Design review of a minibinder against a bacterial CoA-binding protein

The surface covered on this bacterial CoA-binding protein consists of a helical stretch near its C-terminus, the tail that follows, and neighbouring segments from earlier in the chain. It offers a mixture of nonpolar, polar and charged side chains.

Target sequence: MSHPLEDVINGADGFLLIGESGADRFPAYSFYAYTRAGKRFYCLDLDGLRESRGGAPGHRIYTSVDELPADRGSLAIVWVHPGTAVRAVELAHEAGCTQVWFSFKSGHRDGVARARELGLEVVEIGRCPVYYLDDKPAGCRMHAAVTRISGSWGRPPQTDPDADRRELW

Starting binder, a helical minibinder of 68 residues: DLRKMFLEFGDVDKEDMKKVFKDNGELKDEAKEQLAEELDFDDPEEIAALFYEAVKTGNLDPVRKYFQ

Structure prediction before any mutation:
């Protein structure tokens, strides 16, 4: 039986990444991982970065919801400073997303509350979606392997912002 | 310290990391075998060498390049 988070990321028909490059919350390696896995995704950056860095340089990055292609999907993956979580959630909602996944150190009680107020499903708080991809680059496989053997990977999705704080750090 | 880096991602808490790393930051022997199996490596000591080198240098670039 697959993990619920595997079902979400591998089954998504396109998704939106929301990043904050000025807060070092812009995972260039995730672009490489998603591109290599053949995923359709778009990235919105809150600090005005217009082109990806690192593993997938030159990938276009958007700065407004109005610029996003129509096939952007219903899943938003948020990688921002926790203090920016509310703003990121509001942008996900404006973009038409129905699900929000807070990546590592991006969750916040207020962001989760805002997502629920707007009718968005909170999928996960704290774990990186790349570790649940069926097809991962070798570096991601190594990091994911540590999360597997430690038991972290296998835990059910965490949607309670007041639970064990490691998911929110 | 590679252990510290995994803790800072928030994906693995301090108690779970004890299943993987010794107090001195080295991989546990059992973890070497488990990682070799998870990563489809023939030799658990090859995995340990990659991790130890990354820890010694404080730099993950060699590890990323090796698996890219």
């Amino acid at each position: 039986m697959s993990h619920p988070l595997e079902d979400v990321i591998n089954g998504a028909d396109g998704f939106l990444l929301i990043g904050e490059s000025g807060a070092d919350r812009f995972p260039a390696y995730s672009f490489y991982a998603y591109t290599r896995a053949g995923k359709r995704f778009y990235c919105l950056d809150l600090d005005g970065l217009r082109e990806s860095r690192g593993g997938a340089p030159g990938h276009r990055i958007y700065t407004s919801v109005d610029e996003l292609p129509a096939d952007r999907g219903s899943l938003a993956i948020v990688w921002v400073h926790p203090g920016t979580a509310v703003r990121a959630v509001e942008l996900a909602h404006e973009a038409g997303c129905t699900q929000v996944w807070f990546s590592f150190k991006s969750g916040h009680r207020d962001g989760v509350a805002r997502a629920r107020e707007l009718g968005l499903e909170v999928v996960e708080i704290g774990r990186c979606p790349v570790y649940y991809l069926d097809d991962k680059p070798a570096g991601c496989r190594m990091h994911a392997a540590v999360t597997r053997i430690s038991g972290s990977w296998g835990r059910p999705p965490q949607t309670d912002p007041d639970a064990d704080r490691r998911e929110l750090w | 310290d590679l252990r510290k880096m995994f803790l800072e991602f928030g994906d693995v808490d301090k108690e779970d990391m004890k299943k993987v790393f010794k107090d001195n930051g080295e991989l546990k022997d059992e973890a070497k075998e488990q990682l070799a199996e998870e990563l489809d490596f023939d030799d658990p000591e090859e995995i340990a060498a990659l991790f130890y080198e990354a820890v010694k240098t404080g730099n993950l670039d060699p590890v990323r390049k090796y698996f890219q």

All structures and binding effects described here are computed rather than measured. Each candidate adds mutations to the reference, meaning the best design so far, and is judged against it. Mutations are always in the binder. The first reference is the starting design, which cannot be placed reliably on the target.

The first candidate is Asp13→Ala + Leu35→Lys, in the loop after helix 1 and in helix 3 respectively. Neither original residue has known contacts. The prediction flags a possible affinity loss, and the pair is dropped. The candidate has no dependable pose either, so contacts cannot explain the result, though replacing a helical leucine with a charged residue may disturb the binder's own packing.

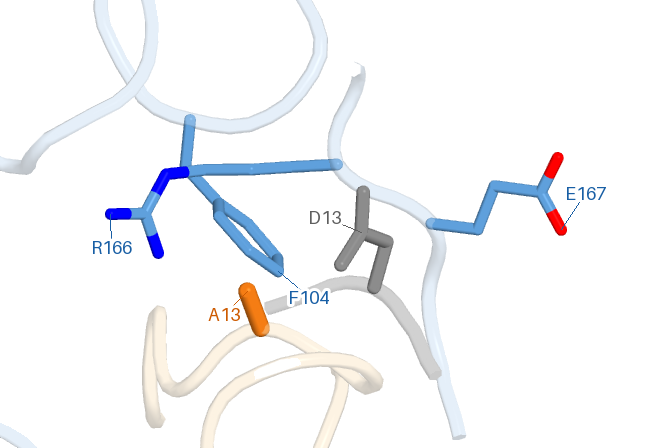
Asp13→Ala near target Phe104, Arg166 and Glu167, with the old binder laid onto the new pose, the old side chain gray, the new one orange and target residues blue. These views use one predicted model apiece and draw its polar contacts as dashes; the text follows the consensus of the predictions, so the two can differ.

Val12→Lys + Leu35→Val changes the same loop and helix, again with no contacts to start from. Once these mutations are introduced, the design is predicted to be a weaker binder, and the reference stays. Its placement remains uncertain. Valine is shorter than leucine and less suited to a helix, while lysine puts a charge at a nonpolar position, so either could be responsible.

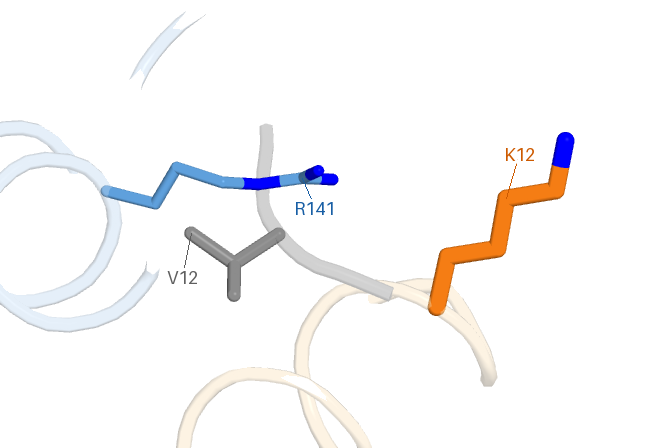
Val12→Lys near target Arg141, with the old binder laid onto the new pose.

Phe9→Tyr + Leu39→Ser adds a hydroxyl to a ring in helix 1 and shrinks a loop residue after helix 3, neither with an established partner. In this variant, predicted recognition of the target is about equal to that of the reference, which is retained. No reliable pose emerges, and two negligible effects cannot be told from two that cancel.

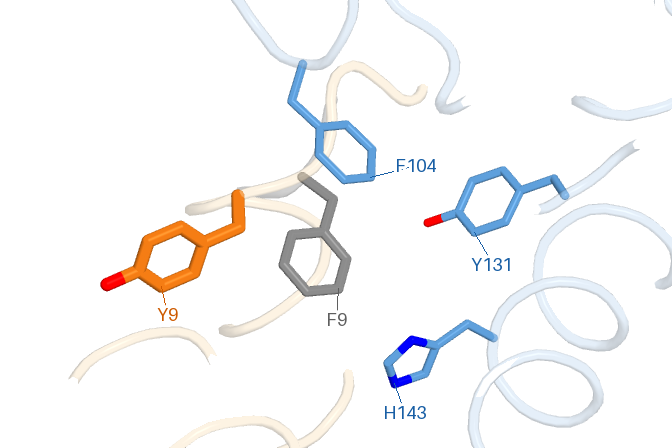
Phe9→Tyr with target Phe104, Tyr131 and His143.

Phe9→Leu + Asp16→Lys removes that ring and reverses a charge in helix 2, where contacts are likewise unknown. In the prediction, the pair appears to impair binding and is not kept. There is no trustworthy complex to inspect, but an added positive charge may be unwelcome on a surface bearing several arginines.

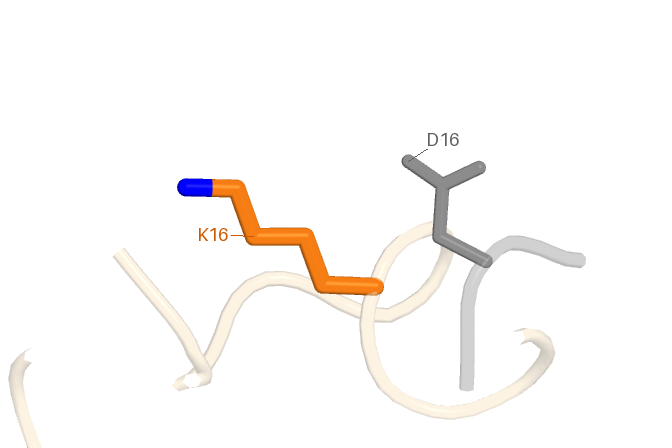
Asp16→Lys, with the old binder laid onto the new pose and no target residue near enough to draw.

Phe9→His + Asp16→Gln puts polar, largely neutral side chains at the same positions. This binder is expected to bind less avidly than the reference and is set aside. Its pose is also unresolved. It shares the loss of both Phe9 and Asp16 with the preceding candidate, so the cost cannot be assigned to either.

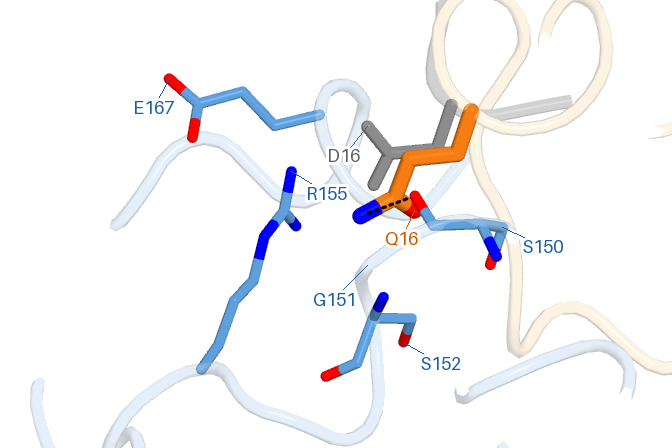
Asp16→Gln with target Ser150, Ser152, Arg155 and Glu167.

Phe9→Asn + Phe51→Tyr changes phenylalanines in helices 1 and 4, neither with defined contacts. The prediction flags a possible affinity gain, and this candidate becomes the reference.

The binder now takes a credible pose. Asn9 rests against target Pro27, Tyr29 and Ser30, hydrogen bonding to the backbone of the latter two and to the serine side chain. Tyr51 lies against target Met142, His143 and Val146 and hydrogen bonds to the histidine. Both substitutions supply directional bonds that phenylalanine cannot make, which may help fix the orientation, but their contributions are not separated.

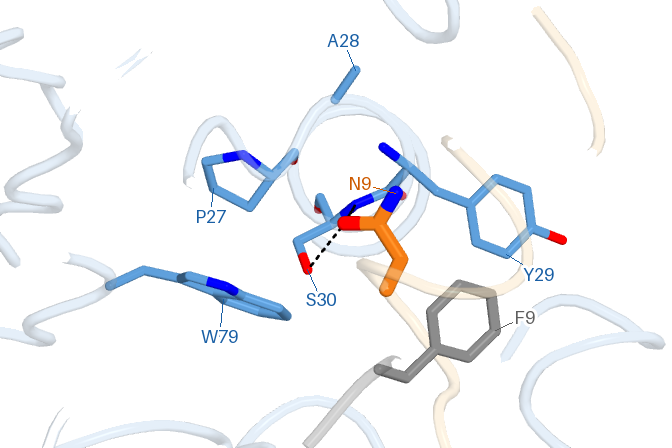
Phe9→Asn with target Pro27, Tyr29, Ser30 and Trp79, the old binder laid onto the new pose.

Asp11→Ala + Val12→Pro alters adjacent loop residues. Asp11 contacts target Phe104 and Leu168 and bonds through its backbone to target Tyr131, while Val12 sits on target His143 and Val146. Once the pair is introduced, the design is modelled as a far tighter binder and takes over as the reference.

Pro12 keeps the valine's partners and adds target Thr147, whereas Ala11 only grazes target Tyr131, His143 and Leu168. Binder Phe67 gains contact with target Met142, and Asn9 loses its packing on target Tyr29 and its bonds to the target backbone. Proline plausibly stiffens the loop in a useful shape, and alanine may spare an acid from nonpolar surroundings. Either or both could account for the gain.

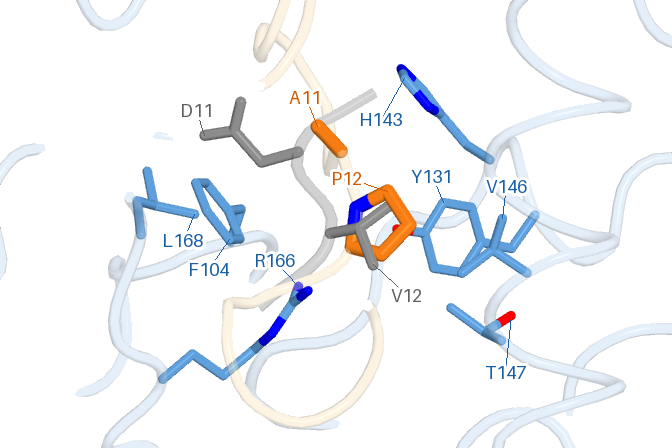
Asp11→Ala + Val12→Pro with target Phe104, Tyr131, His143, Val146, Thr147 and Leu168.

Ala11→Phe + Pro12→Lys enlarges both residues, replacing the alanine's light touch and the proline's fit against target His143, Val146 and Thr147. Predicted recognition in this variant is far poorer than in the reference, which stands. The binder no longer has a reliable placement. A bulky ring may crowd the loop, and lysine lacks the compactness and rigidity of proline.

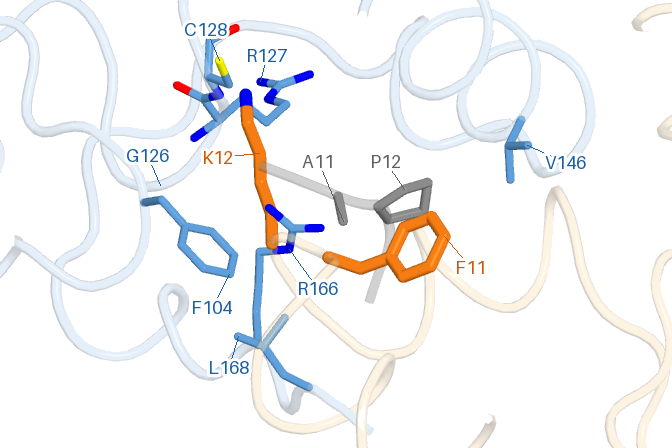
Ala11→Phe + Pro12→Lys laid onto the earlier design's pose, near target Phe104, Arg127, Val146 and Arg166.

Lys14→Met + Tyr51→Met changes helices 2 and 4. Lys14 leans on target Trp169 and shares a backbone hydrogen bond with target Glu167, while Tyr51 covers target Met142, His143 and Val146. The pair appears to impair computed binding severely and is discarded. No credible pose survives. Methionine cannot reproduce the tyrosine's flat ring or its hydroxyl bond to target His143, a likely cost, although the change at position 14 may also matter.

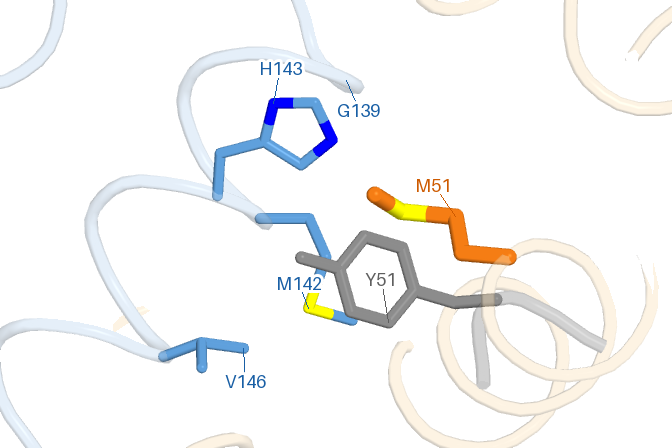
Tyr51→Met with target Gly139, Met142, His143 and Val146.

Met17→Val + Glu38→Val affects helices 2 and 3. Met17 touches target Trp169, and Glu38 touches target Ala145 and forms a salt bridge with target Arg148. This binder is expected to bind far less avidly than the reference, so neither mutation is kept.

Val17 only brushes target Val146. Val38 meets target Ala145, Arg148 and Ile149, and binder Leu39 also reaches that alanine. The added nonpolar contact presumably fails to offset the lost salt bridge, the lost reach of methionine, or the cost of putting beta-branched residues in helices.

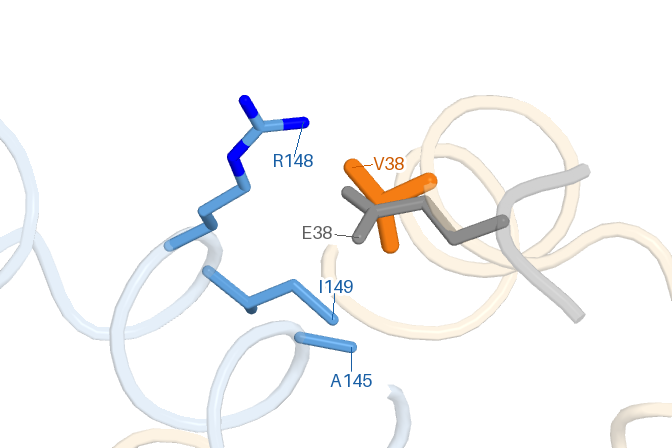
Glu38→Val with target Ala145, Arg148 and Ile149.

Phe6→His + Leu35→Ser replaces a helix 1 ring lying on target His143 and a helix 3 side chain lying on target Met142 and Ile149. The prediction flags a possible affinity loss, and the reference is unchanged.

His6 makes only glancing contact with target Tyr29, Ser30 and Cys140, and Ser35 scarcely reaches target Ile149. Binder Glu38 picks up that isoleucine, but Lys4 loses its salt bridge to target Asp24 and Leu39 leaves target Arg141. Thinner hydrophobic packing is a reasonable explanation, consistent with the earlier candidates that replace Leu35.

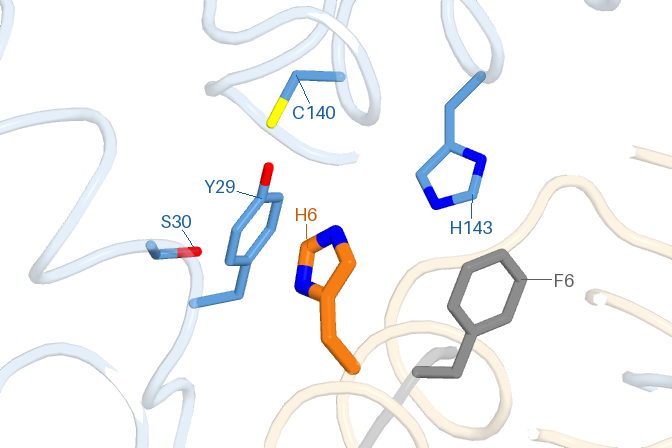
Phe6→His with target Tyr29, Ser30, Cys140 and His143.

Pro12→Ala + Leu39→Glu removes the ring beside target His143, Val146 and Thr147 and puts a charge where leucine meets target Arg141 and Met142. With these mutations in place, the design is predicted to be a far weaker binder and is dropped.

The pose shifts, leaving Ala12 just grazing target Ser152. Glu39 contacts target Arg141 and Ala145 and forms salt bridges with target Arg141 and Arg148. Binder Met5, Phe6 and Asn9 find new packing, but binder Lys4, Gly10 and Asp13 lose interactions with target Asp24, Tyr131 and Arg166 respectively. New salt bridges seem a poor exchange for the nonpolar residues that may hold the earlier alignment.

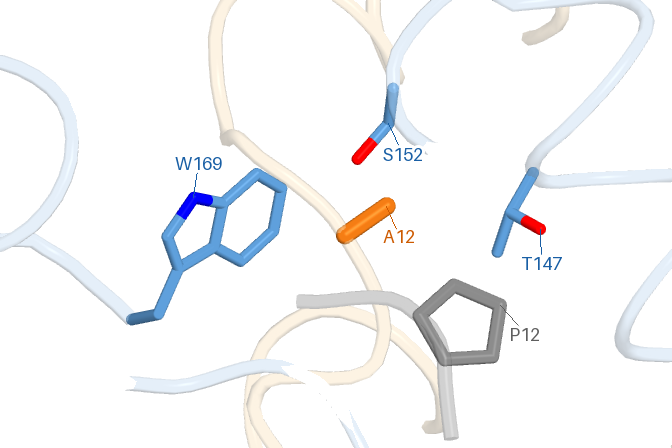
Pro12→Ala with target Thr147, Ser152 and Trp169, the old binder laid onto the new pose.

Asn9→Arg + Tyr51→Phe lengthens a residue that now only skims target Trp79 and Cys128, and deletes the hydroxyl bonded to target His143. Modelled recognition in this variant is far poorer than in the reference, and it is not carried forward. The binder cannot be placed with confidence. The missing hydrogen bond may be responsible, but so may a long cation in a space that accommodates asparagine.

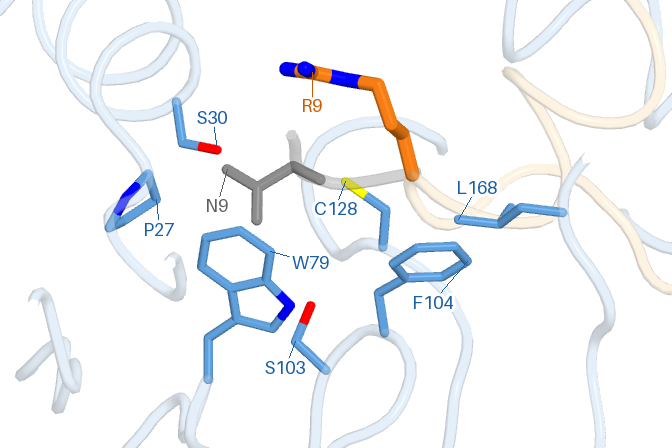
Asn9→Arg laid onto the earlier design's pose, near target Pro27, Ser30, Trp79, Phe104 and Cys128.

Lys4→Gln + Gln34→Lys removes a positive charge from helix 1 and adds one to helix 3. Lys4 lies against target Asp24 in a salt bridge, and Gln34 rests on target Ile149. The pair appears to improve predicted binding, and both mutations enter the reference.

Gln4 hydrogen bonds to the backbone of target Phe26, Lys34 keeps the isoleucine contact, and binder Asp16 gains packing against target Thr147. An exposed salt bridge is often worth little in water, so a backbone bond may seat helix 1 better. The contacts show no particular role for Lys34, but its contribution cannot be excluded.

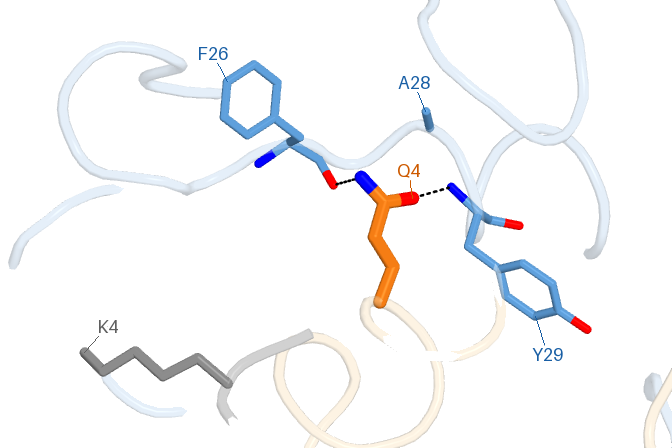
Lys4→Gln with target Phe26, Ala28 and Tyr29, the old binder laid onto the new pose.

Pro12→Trp + Asp16→Ser enlarges the residue on target His143, Val146 and Thr147 and shortens a nearby acid. Asp16 pairs with target Arg127, touches target Thr147 and Ser150, and hydrogen bonds to target Ser150 and Ser152. This binder is expected to bind far less avidly than the reference and is rejected. Its pose becomes uncertain. Tryptophan may not fit the proline's space, and serine probably cannot sustain the aspartate's polar network.

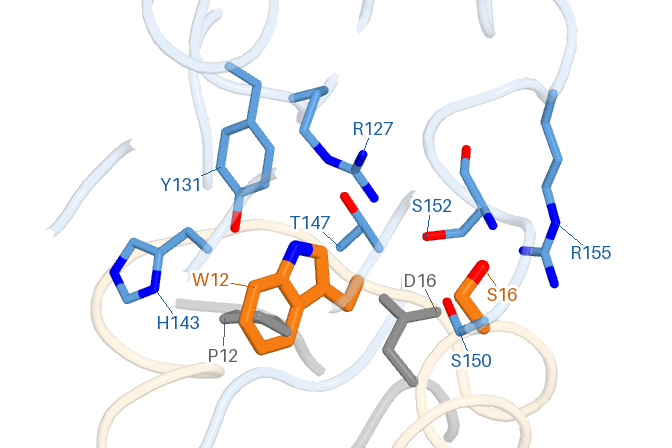
Pro12→Trp + Asp16→Ser laid onto the earlier design's pose, near target Arg127, His143, Thr147, Ser150 and Ser152.

Ala11→Val + Phe41→Glu changes two loop residues, the first lightly touching target Tyr131 and His143 and the second without a persistent target partner. The prediction flags a possible affinity loss, so the reference holds.

Val11 keeps the same light touch and Glu41 finds no steady partner. Elsewhere, binder Asp16, Val20 and Leu39 lose packing on target Thr147, Ser150 and Arg141 respectively. The effect looks indirect: valine may strain the loop, or Phe41 may support the binder's fold.

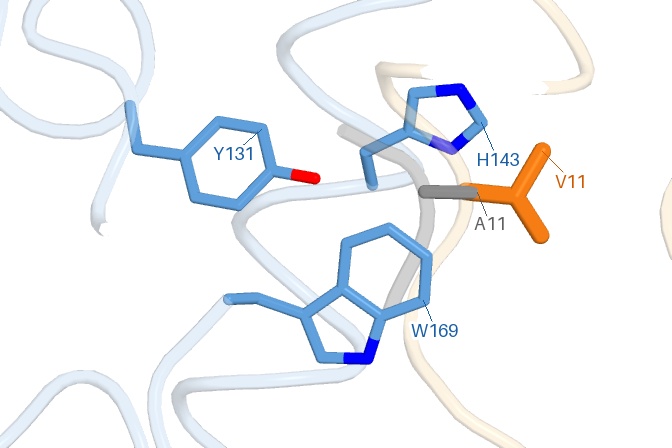
Ala11→Val with target Tyr131, His143 and Trp169.

Asp1→Trp + Pro12→Ile replaces the N-terminal residue, which brushes target Tyr29, and the proline on target His143, Val146 and Thr147. Once both are introduced, the design is computed to be a weaker binder and is not adopted.

Trp1 lies against target Arg53 and Gly54. Ile12 retains target His143 and Val146 and makes a backbone bond with target Trp169. The bond to target Tyr131 passes from binder Gly10 to Ala11, and binder Lys14 gains a backbone bond and a salt bridge with target Glu167. These additions do not explain the decline, which may reflect a loop loosened by the loss of proline.

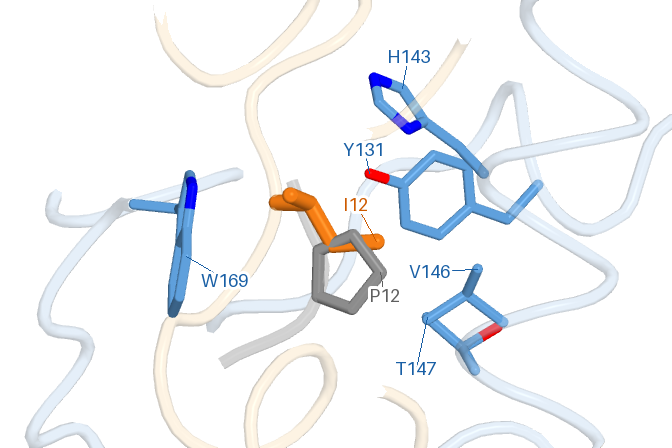
Pro12→Ile with target Tyr131, His143, Val146, Thr147 and Trp169.

Ala11→Tyr + Asp13→Glu enlarges the alanine that grazes target Tyr131 and His143 and extends the acid paired with target Arg166. Predicted recognition in this variant is far poorer than in the reference, and neither mutation is kept.

Tyr11 packs against both of the alanine's neighbours, Glu13 preserves the salt bridge, and binder Lys14 engages target Glu167 through backbone and charge. Pro12, however, loses target Thr147. Contacts alone hardly explain so large a drop, but larger side chains may lever the loop out of position.

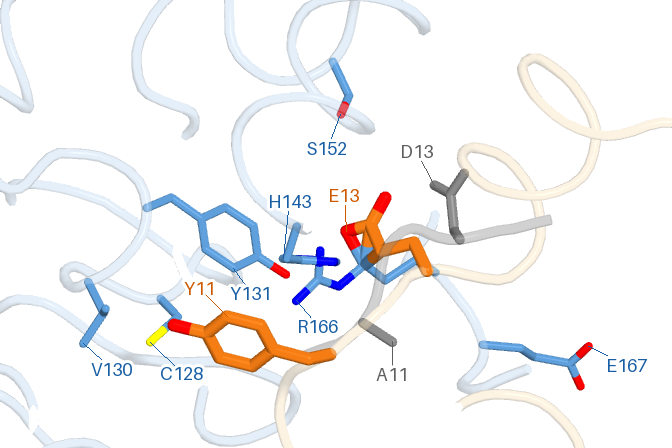
Ala11→Tyr + Asp13→Glu with target Tyr131, His143, Arg166 and Glu167.

The best design overall carries Lys4→Gln + Phe9→Asn + Asp11→Ala + Val12→Pro + Gln34→Lys + Phe51→Tyr. It is predicted to bind far better than the starting design, and its interface is modelled with confidence.

Final sequence: DLRQMFLENGAPDKEDMKKVFKDNGELKDEAKEKLAEELDFDDPEEIAALYYEAVKTGNLDPVRKYFQ

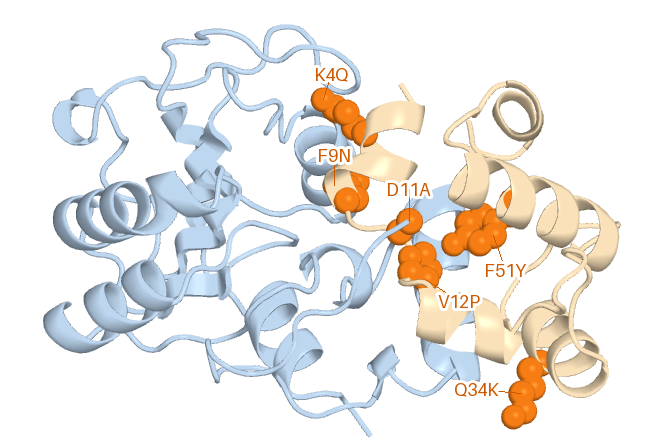
The whole final complex, with the target pale blue, the binder pale orange and side chains that differ from the start shown as orange spheres.

The predictions favor a binder that covers the target helix bearing Met142, His143, Val146 and Ile149 with nonpolar side chains. On the binder, that means tyrosine at 51, offering a ring and a hydrogen bond to target His143, compact proline at 12, and leucine at 35, supported by Met5, Phe6, Val20, Leu39 and Phe67. Around this centre they favor short acids: Asp16 facing target Arg127, Ser150 and Ser152, and Asp13 facing target Arg166. Binder Gln4 bonds to the backbone of target Phe26, and the backbone of binder Gly10 bonds to target Tyr131. The preferred design also keeps a small alanine at 11, asparagine at 9, lysine at 34 and glutamate at 38.

The predictions disfavor bulk at binder position 11, replacing Pro12, Asp16, Leu35 or Tyr51, and trading nonpolar packing for polar groups or extra salt bridges. Every candidate changes two residues, so these preferences are inferences, firmest where several candidates agree. Across them, keeping the loop from Gly10 to Asp13 compact and seated is a better guide to predicted binding than adding contacts.